# Reading a binder interface around a paired strand and an arginine-rich helix

The target here is a phage tail assembly chaperone-like domain-containing protein, and its binding site poses a mixed chemical problem. One part is a short strand, Ala2 to Val6, whose backbone can pair with strands from a partner. Next to it runs a helix that shows positive charge at Arg12 and Arg15, then a row of small alanines. A third patch, around Leu69 and Ala70, is mostly greasy. A binder has to pair with the strand, answer the arginines and cover the greasy surface, all with one small fold.

Target sequence: MAKLRVLTKEERIRRAWAALRAERNRRLADADWIVVRAYERGEPVPEEWANYRQALRDLPGILTDEQVLAGDVPWPVRPDETTKEKIGGGAP

The starting binder is a 90-residue miniprotein. Its strands 1 and 2 both pair with the target's strand, while its first helix, strands 3 to 5 and third helix reach the surroundings.

Starting binder sequence: HVEVEFEEKELKYPYVLALIEADGRKYLFAIRKGKKRTITIYREYDDGALEYLDTVDLDDRDAIIRMASENTGGDEDIIEALEVLLDLLN

Backbone model:
Amino acid sequence: MAKLRVLTKEERIRRAWAALRAERNRRLADADWIVVRAYERGEPVPEEWANYRQALRDLPGILTDEQVLAGDVPWPVRPDETTKEKIGGGAP
Amino acid sequence: HVEVEFEEKELKYPYVLALIEADGRKYLFAIRKGKKRTITIYREYDDGALEYLDTVDLDDRDAIIRMASENTGGDEDIIEALEVLLDLLN
């Protein structure tokens, strides 16, 4: 009924990129509130948040297979977490 | 009734990926054994997209089983296969 398969290196590379995009998309979604709030108020998105979101969109283009496979990804830090909550637990 | 396919060398890497499939549903388990010892569950869709579900401590077997149960609707076949995977990693 169930099938368990441990993936080969080539399969890991494909899945590692899929996982990276999934995490990037999750972080973008977690930051959507600032865009919605700015729109509702007729205000521009704060520059630091716009930069954060753009860094997330650009992230896949600056990585190598080896960085992604190893989980060694320099995730952008949220503007509201730069003051005291710089903990490693939030990034793969 | 777990069909198992693996090569032993793949289990020895500090980063192991295992796919567990039952009744057309696919779950990907990502295991990190290095400095941070974690296991992460994703739902894998037919187009290859992954949906993050949860991450727990690799060394807390009860938490792993609870996580899998909560995220798979308590699917006994998937849980059984996960237990086989954890035994292989031990």

Everything below is computed, not measured: a structure prediction model's view of the interface, and no laboratory assay, decides whether a change counts as better or worse. Each step altered the best design so far, called the baseline.

## Strand 2, helix 1 and the target's arginines

The first step combined Leu17Glu/Ala18Phe/Lys36Glu. Carrying these substitutions, the binder was predicted to be greatly impaired in binding relative to the baseline, which stayed as it was. In the baseline, the binder's Leu17 paired through its backbone with target Leu7, and its side chain lay against target Leu7, Arg12 and Arg15. Binder Ala18 sat on target Val6, and Lys36 had no lasting contact. The model could not place the variant reliably, so its new contacts cannot be read. One plausible reason is that a charged glutamate is a poor match for target Leu7, but the three changes cannot be separated.

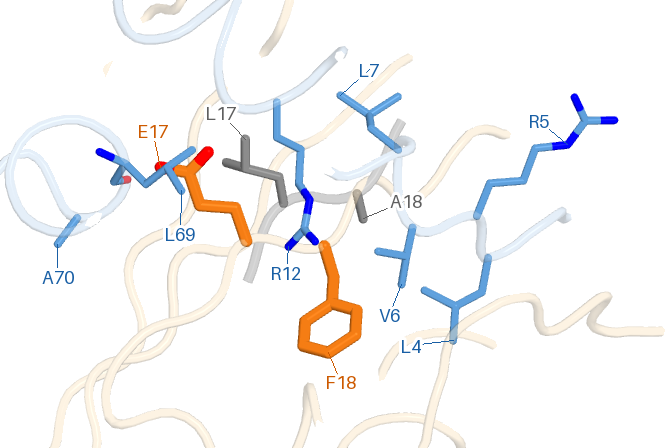
Leu17Glu and Ala18Phe, with target residues Leu4, Arg5, Val6, Leu7, Arg12, Leu69 and Ala70; old side chains are gray, new ones orange and the target's residues blue. Dashes in these pictures mark polar contacts in a single prediction; the text goes by what most predictions agree on, which may be fewer bonds.

Next came Glu10Leu, on the binder's first helix. Introducing it was predicted to lower the binder's affinity for the target, and the baseline did not change. Glu10 had rested on target Thr8 and formed a salt bridge with target Arg12. Leucine has no charge to offer that arginine, which probably contributed to the loss, although the variant's own pose was too uncertain to inspect.

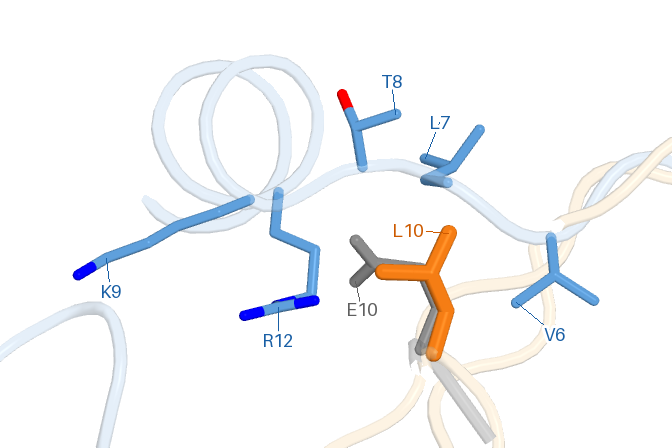
Glu10Leu, laid onto the earlier design's pose, near target residues Val6, Leu7, Thr8, Lys9 and Arg12.

Tyr15Lys followed, on strand 2. Per the model, it probably left recognition of the target intact, and with no gain it was not carried forward. Tyr15 had packed against target Leu69. Lys15 instead used its side chain to hydrogen-bond with the backbone of target Leu69 and Ala70, while binder Tyr13 lost its contact with target Arg12 and binder Leu50 lost target Ala19. A polar contact may have stood in for a greasy one, with little net effect.

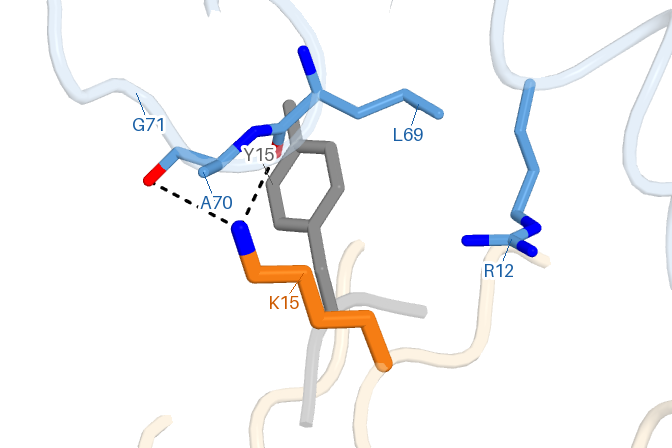
Tyr15Lys beside target residues Arg12, Leu69, Ala70 and Gly71.

The following step joined Glu21Asp/Arg32Asp/Glu44Asn. This variant was a clear drop, predicted to bind the target far worse, so the baseline was kept. Glu21 had paired through its backbone with target Lys3. The side chain of Arg32 had hydrogen-bonded to the backbone of target Ala70 and touched target Pro92, and Glu44 had formed a salt bridge with target Arg15. No dependable pose came back. Asparagine carries no charge with which to hold Arg15, which may be part of the cause, but the step does not isolate any one change.

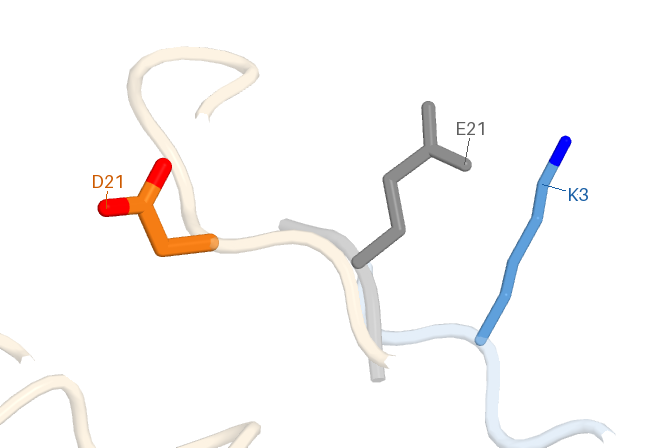
Glu21Asp, laid onto the earlier design's pose, with target residue Lys3.

## Strand 3 and the greasy contacts around the target's strand

At Leu28Met, on strand 3, the predicted consequence was that binding improved, and this design became the new baseline. Leu28 had packed on target Arg15; Met28 packed on target Leu7. Nearby contacts also rearranged. Binder Glu10 exchanged its salt bridge with target Arg12 for a side-chain hydrogen bond to the backbone of target Lys9. Binder Tyr13 moved from Arg12 to Lys9, and binder Tyr15 from Leu69 to Arg12. Methionine is greasy like leucine but longer and more flexible, which may have helped it settle here.

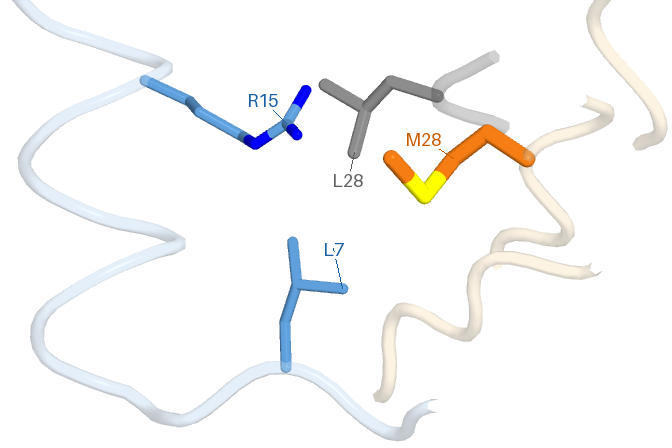
Leu28Met with target residues Leu7 and Arg15.

Glu5Asp/Leu19Val/Tyr45Gly then appeared detrimental to binding in the prediction, and the baseline stood. Asp5 kept Glu5's backbone pairing with target Leu4 and Val6 and its contact with target Arg5. Val19 kept the backbone bond to target Arg5 and added a contact with target Leu7. Position 45 touched nothing steadily before or after. Binder Glu10 even regained its salt bridge with target Arg12, while Met28 lost target Leu7. These contacts do not explain the poorer result, and no single substitution can be blamed.

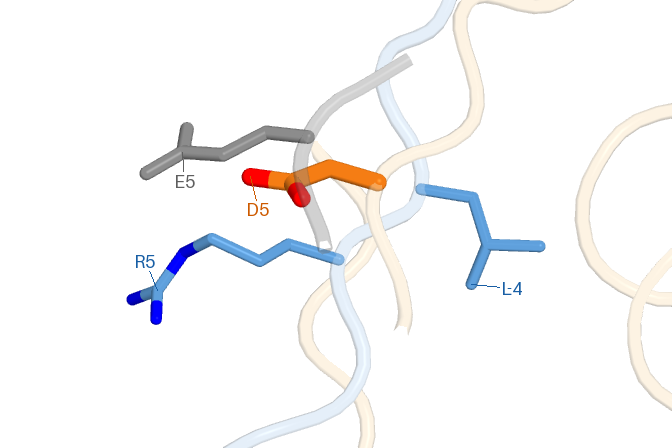
Glu5Asp beside target residues Leu4 and Arg5.

The next combination was Val4Met/Ala18Ile/Leu85Val. Carrying it, the binder was predicted to be severely impaired in binding against the baseline, which remained in place. Val4 on strand 1 and Leu85 on helix 3 had both packed against target Leu4, and Ala18 had made only light contact with target Leu4, Arg5 and Val6. The variant had no trustworthy pose. Since all three new side chains are still greasy, a mismatch of size is a likelier reason than a change of polarity, but which position mattered is unknown.

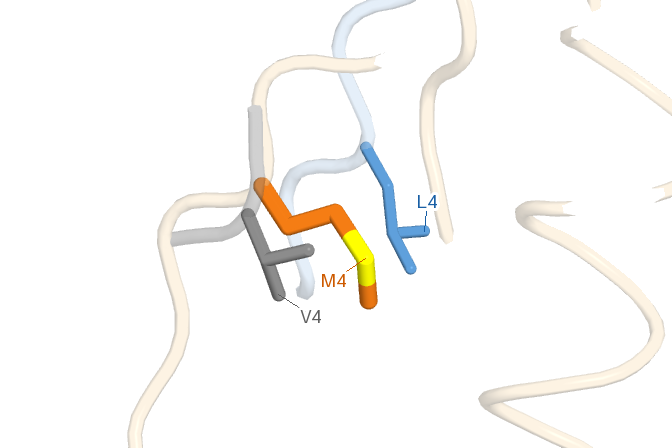
Val4Met, laid onto the earlier design's pose, with target residue Leu4.

## The loop at position 13 and the pairing strands

Tyr13Lys altered the loop just before strand 2. Introducing it was predicted to lower the binder's affinity for the target sharply, so it was not kept. Tyr13 had been resting on target Lys9, with target Arg12 close by. A lysine adds positive charge to an already positive neighborhood, and repulsion is a reasonable explanation, though the model settled on no clear arrangement for the variant.

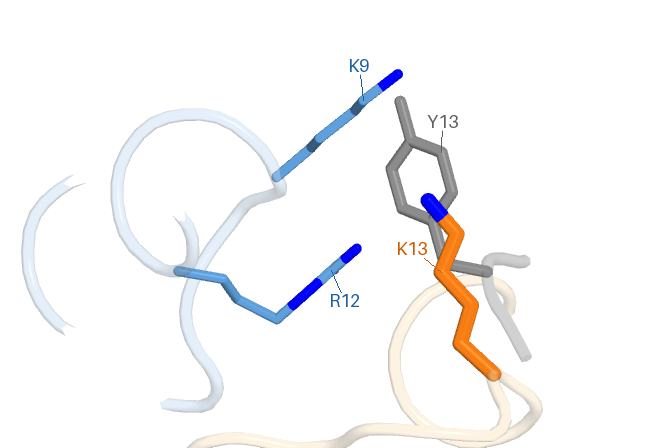
Tyr13Lys near target residues Lys9 and Arg12.

Leu17Phe/Glu21Arg/Asp77Glu came next. Per the model, the trio probably impaired recognition of the target, and the baseline was unchanged. Phe17 kept the backbone pairing with target Leu7 and the contacts with Leu7 and Arg12, and it reached target Ala16 as well. Arg21 kept its backbone bond to target Lys3. Glu77 still hydrogen-bonded through its side chain to the backbone of target Met1, and now packed on it too. The whole pose shifted, however: binder Glu10 lost target Thr8 and Lys9, and binder Tyr13 lost Lys9. Placing a positive arginine near target Lys3 may have hurt, but the combination leaves that open.

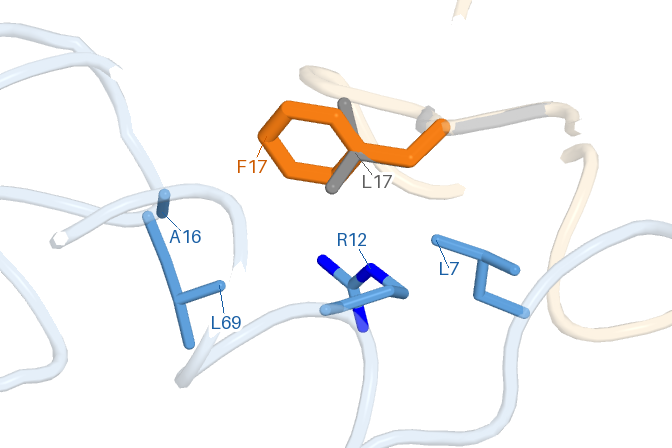
Leu17Phe, with the old binder laid onto the new pose, and target residues Leu7, Arg12, Ala16 and Leu69.

Glu5Gln was tried alone on strand 1. The variant brought no predicted gain and no loss, and it was not carried forward. Gln5 kept the backbone pairing with target Leu4 and Val6 and still lay against target Arg5; elsewhere, binder Tyr15 lost its contact with target Arg12. The main bonds at this position come from the backbone, which probably explains why removing the side chain's charge mattered so little.

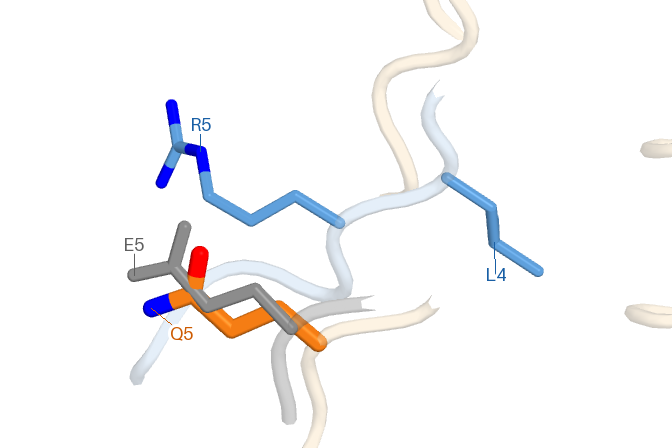
Glu5Gln beside target residues Leu4 and Arg5.

With Val2Asp/Leu19Tyr/Asp77Ala, the predicted consequence was that binding worsened, and the baseline held its place. Val2 had touched target Ala2 and Leu4 only lightly, Leu19 had paired through its backbone with target Arg5, and the side chain of Asp77 had hydrogen-bonded to the backbone of target Met1. The new pose was too unsure to read. Alanine cannot make that last side-chain bond, one possible reason among three changes.

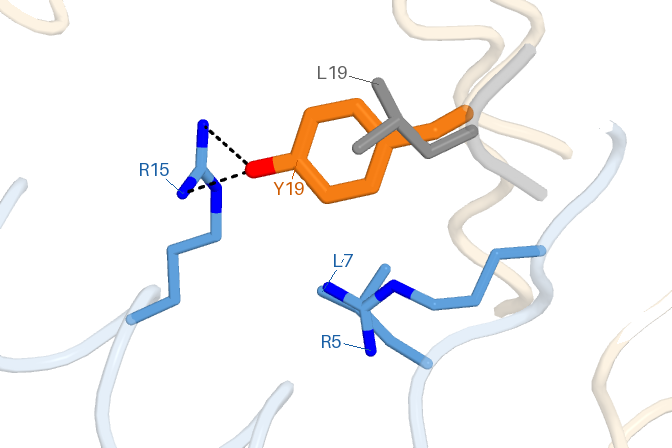
Leu19Tyr with target residues Arg5, Leu7 and Arg15.

Leu19Trp then tested the middle of strand 2 by itself. It appeared strongly detrimental to binding in the prediction, and the baseline stayed. The only steady contact of Leu19 was its backbone bond to target Arg5, which any residue but proline could in principle make. The trouble therefore probably lies in tryptophan's much greater bulk, though with no firm pose for the variant this remains a guess.

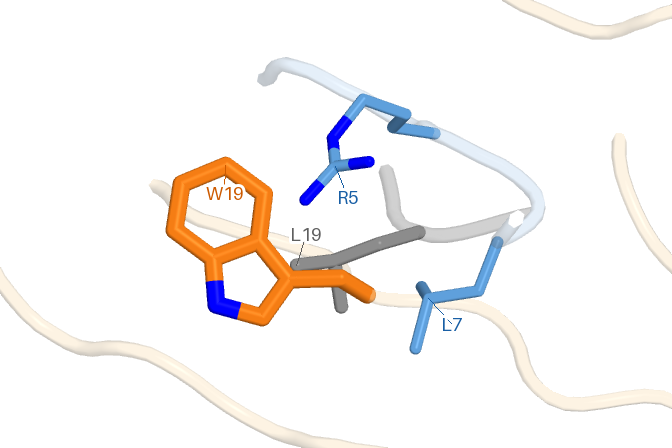
Leu19Trp near target residues Arg5 and Leu7.

## Helix 1 and strand 2 in the newer baseline

Glu10Leu returned, this time in the baseline that carried Met28. With it, the binder was predicted to be greatly impaired in binding, and the substitution was again left out. Here Glu10 touched target Thr8 and used its side chain to hydrogen-bond with the backbone of target Lys9. Leucine's side chain cannot form such a bond, just as it could not pair with Arg12 before. Once more, the variant's own contacts could not be resolved.

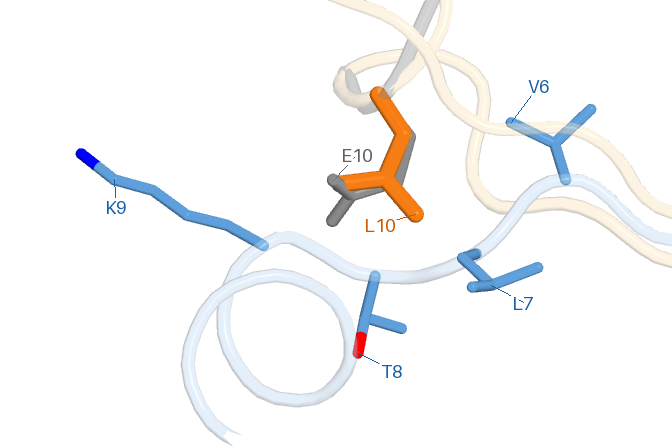
Glu10Leu, laid onto the earlier design's pose, with target residues Val6, Leu7, Thr8 and Lys9.

Three neighbors on strand 2 changed together in Ala18Met/Leu19Ser/Glu21Asp. Introducing them was predicted to lower the binder's affinity for the target by a wide margin, so the baseline did not move. Ala18 had only brushed target Leu4, Arg5 and Val6, while Leu19 and Glu21 had paired through their backbones with target Arg5 and Lys3. No reliable pose emerged. Methionine may be too large where alanine sat, but the other two changes could be equally responsible.

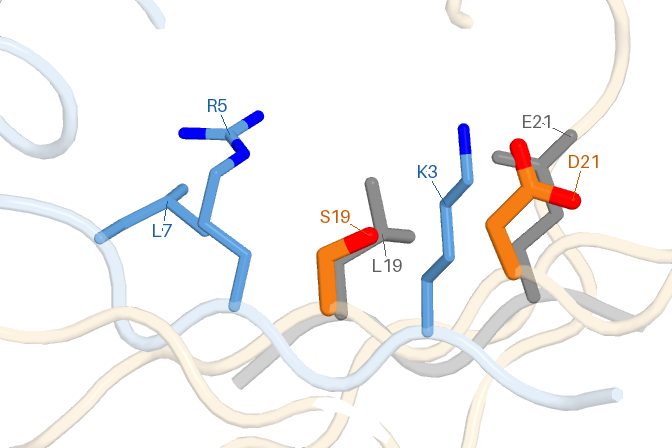
Leu19Ser and Glu21Asp, laid onto the earlier design's pose, with target residues Lys3, Arg5 and Leu7.

Leu17Phe reappeared with different partners in Leu17Phe/Ala22Ser/Thr55Pro. Per the model, this set probably enhanced recognition of the target, and it became the new baseline. Phe17 kept its backbone pairing with target Leu7, held on to Leu7 and Arg12, and added target Ala16. Ser22 stayed on target Ala2, and position 55 had no steady contact in either design. Binder Glu10 recovered its salt bridge with target Arg12, Tyr13 moved from target Lys9 to Arg12, and Tyr15 bonded to Arg12 through its backbone. The larger aromatic ring plausibly covers more surface, but the benefit belongs to the set.

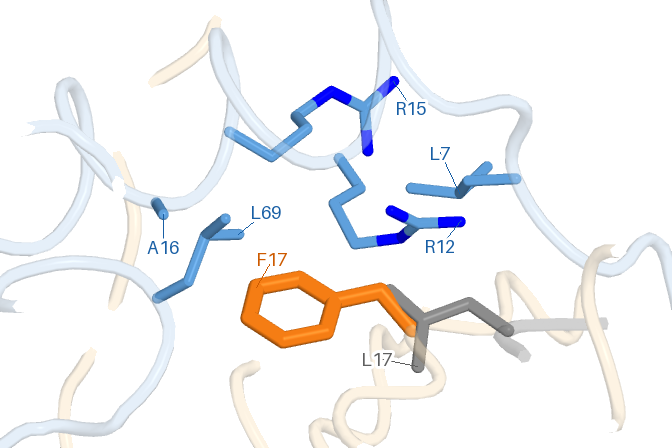
Leu17Phe with target residues Leu7, Arg12, Arg15, Ala16 and Leu69.

Glu21Val followed as a single change. The variant was a drop, predicted to bind the target far worse, and was not retained. Val21 still paired through its backbone with target Lys3, so that bond was not the issue. Binder Tyr15 lost target Glu66, Ala18 lost Val6, and Arg32 lost its side-chain bond to the backbone of Leu69. Losing a negative charge near positive Lys3 may have mattered, although no salt bridge was seen there.

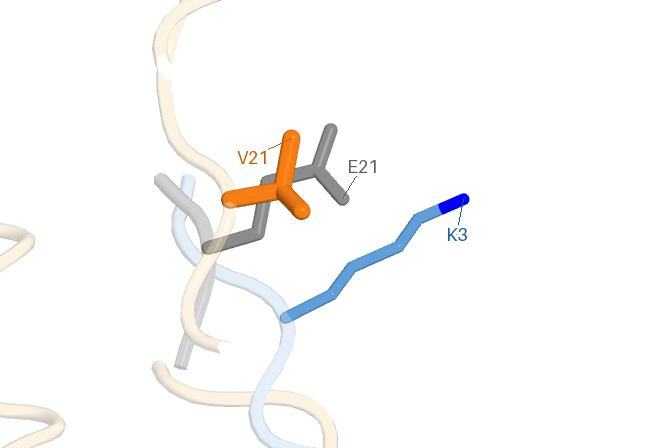
Glu21Val beside target residue Lys3.

## The loop at position 13 and the start of strand 5

Tyr13Met revisited the loop before strand 2. The predicted consequence was that binding improved, and the baseline moved to this design. Met13 packed on target Arg12, as Tyr13 had. Around it, binder Phe17 gained target Arg15 and Leu69, and the side chain of Arg32 gained a bond to the backbone of target Val68, while Tyr15 gave up its backbone bond to Arg12. Methionine's flexible, uncharged side chain may suit this spot beside the arginine better than a rigid ring.

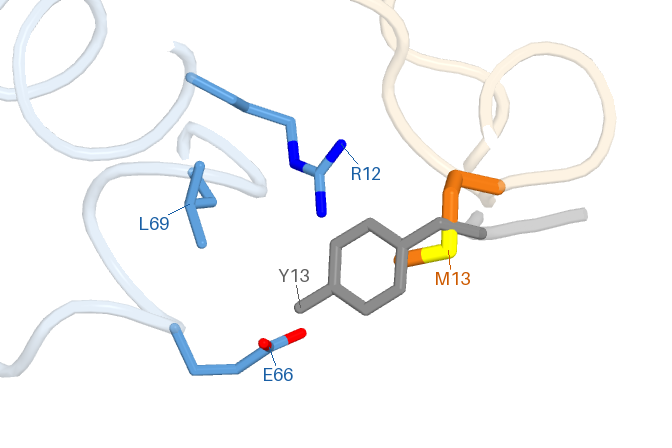
Tyr13Met with target residues Arg12, Glu66 and Leu69.

Gly48Glu changed the start of strand 5. It appeared highly detrimental to binding in the prediction, so the baseline remained. Gly48 had only grazed target Ala18, and the variant gave no dependable pose. Glycine has no side chain, so glutamate adds both bulk and charge where there was neither; either could be the reason.

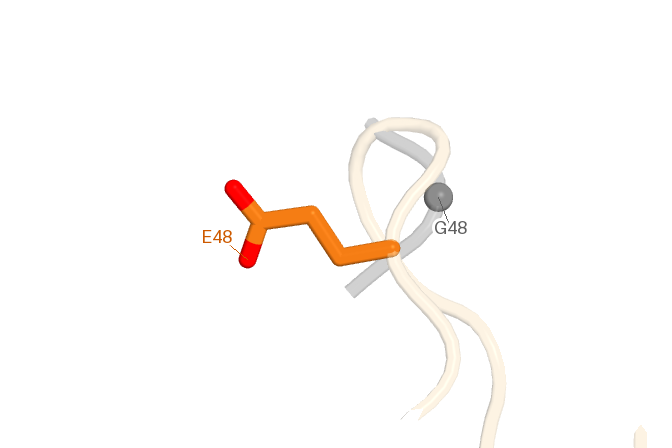
Gly48Glu, laid onto the earlier design's pose; no target residue is close enough to be drawn.

## The resulting interface

The best design overall was therefore the one reached with Tyr13Met. It carries Tyr13Met, Leu17Phe, Ala22Ser, Leu28Met and Thr55Pro, and it is predicted to bind far better than the starting design.

Best binder sequence: HVEVEFEEKELKMPYVFALIESDGRKYMFAIRKGKKRTITIYREYDDGALEYLDPVDLDDRDAIIRMASENTGGDEDIIEALEVLLDLLN

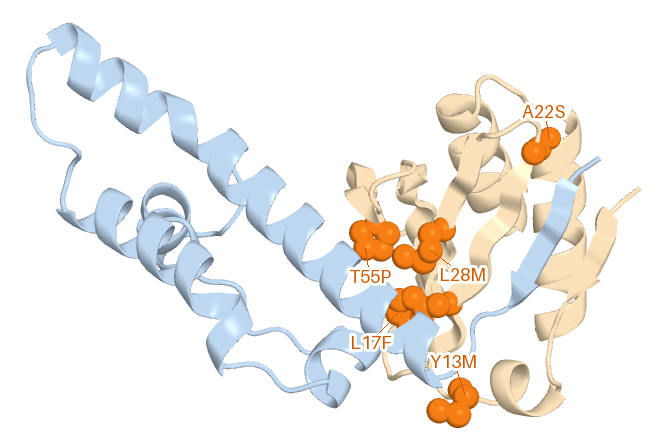
The whole complex, with the target in pale blue, the binder in pale orange and the side chains that differ from the start as orange spheres.

## What this target wants from a binder

The predictions favor a binder that holds the target's strand from two sides, with backbone bonds from positions 3 and 5 on strand 1 and from 17, 19 and 21 on strand 2. Pairing alone is not enough: Glu21Val kept its backbone bond and still fared far worse. Glutamate is the favored choice at 21. At position 5, glutamine did as well as glutamate.

Toward the target's arginines, negative charge is favored. Glu10 stands out, since leucine there was predicted to be worse in two different baselines. Glu44 bridges Arg15, though its only replacement came within a poor combination. Position 13, beside Arg12, favors methionine over tyrosine and disfavors lysine.

Greasy cover is favored at 17 and 28. Methionine at 28 helped on its own. Phenylalanine at 17 belongs to the best design, but it appeared in one better set and one worse one, so its own share is unsettled. Position 15 accepted tyrosine or lysine in the starting design.

Size needs care. Leucine is favored over tryptophan at 19, and glycine over glutamate at 48. Keeping alanine at 18 looks prudent, although its larger replacements were only tried alongside other changes. The main things to avoid are added positive charge near Lys9 and Arg12, loss of the glutamates at 10 and 21, and bulk in the tight places along strand 2 and at the start of strand 5.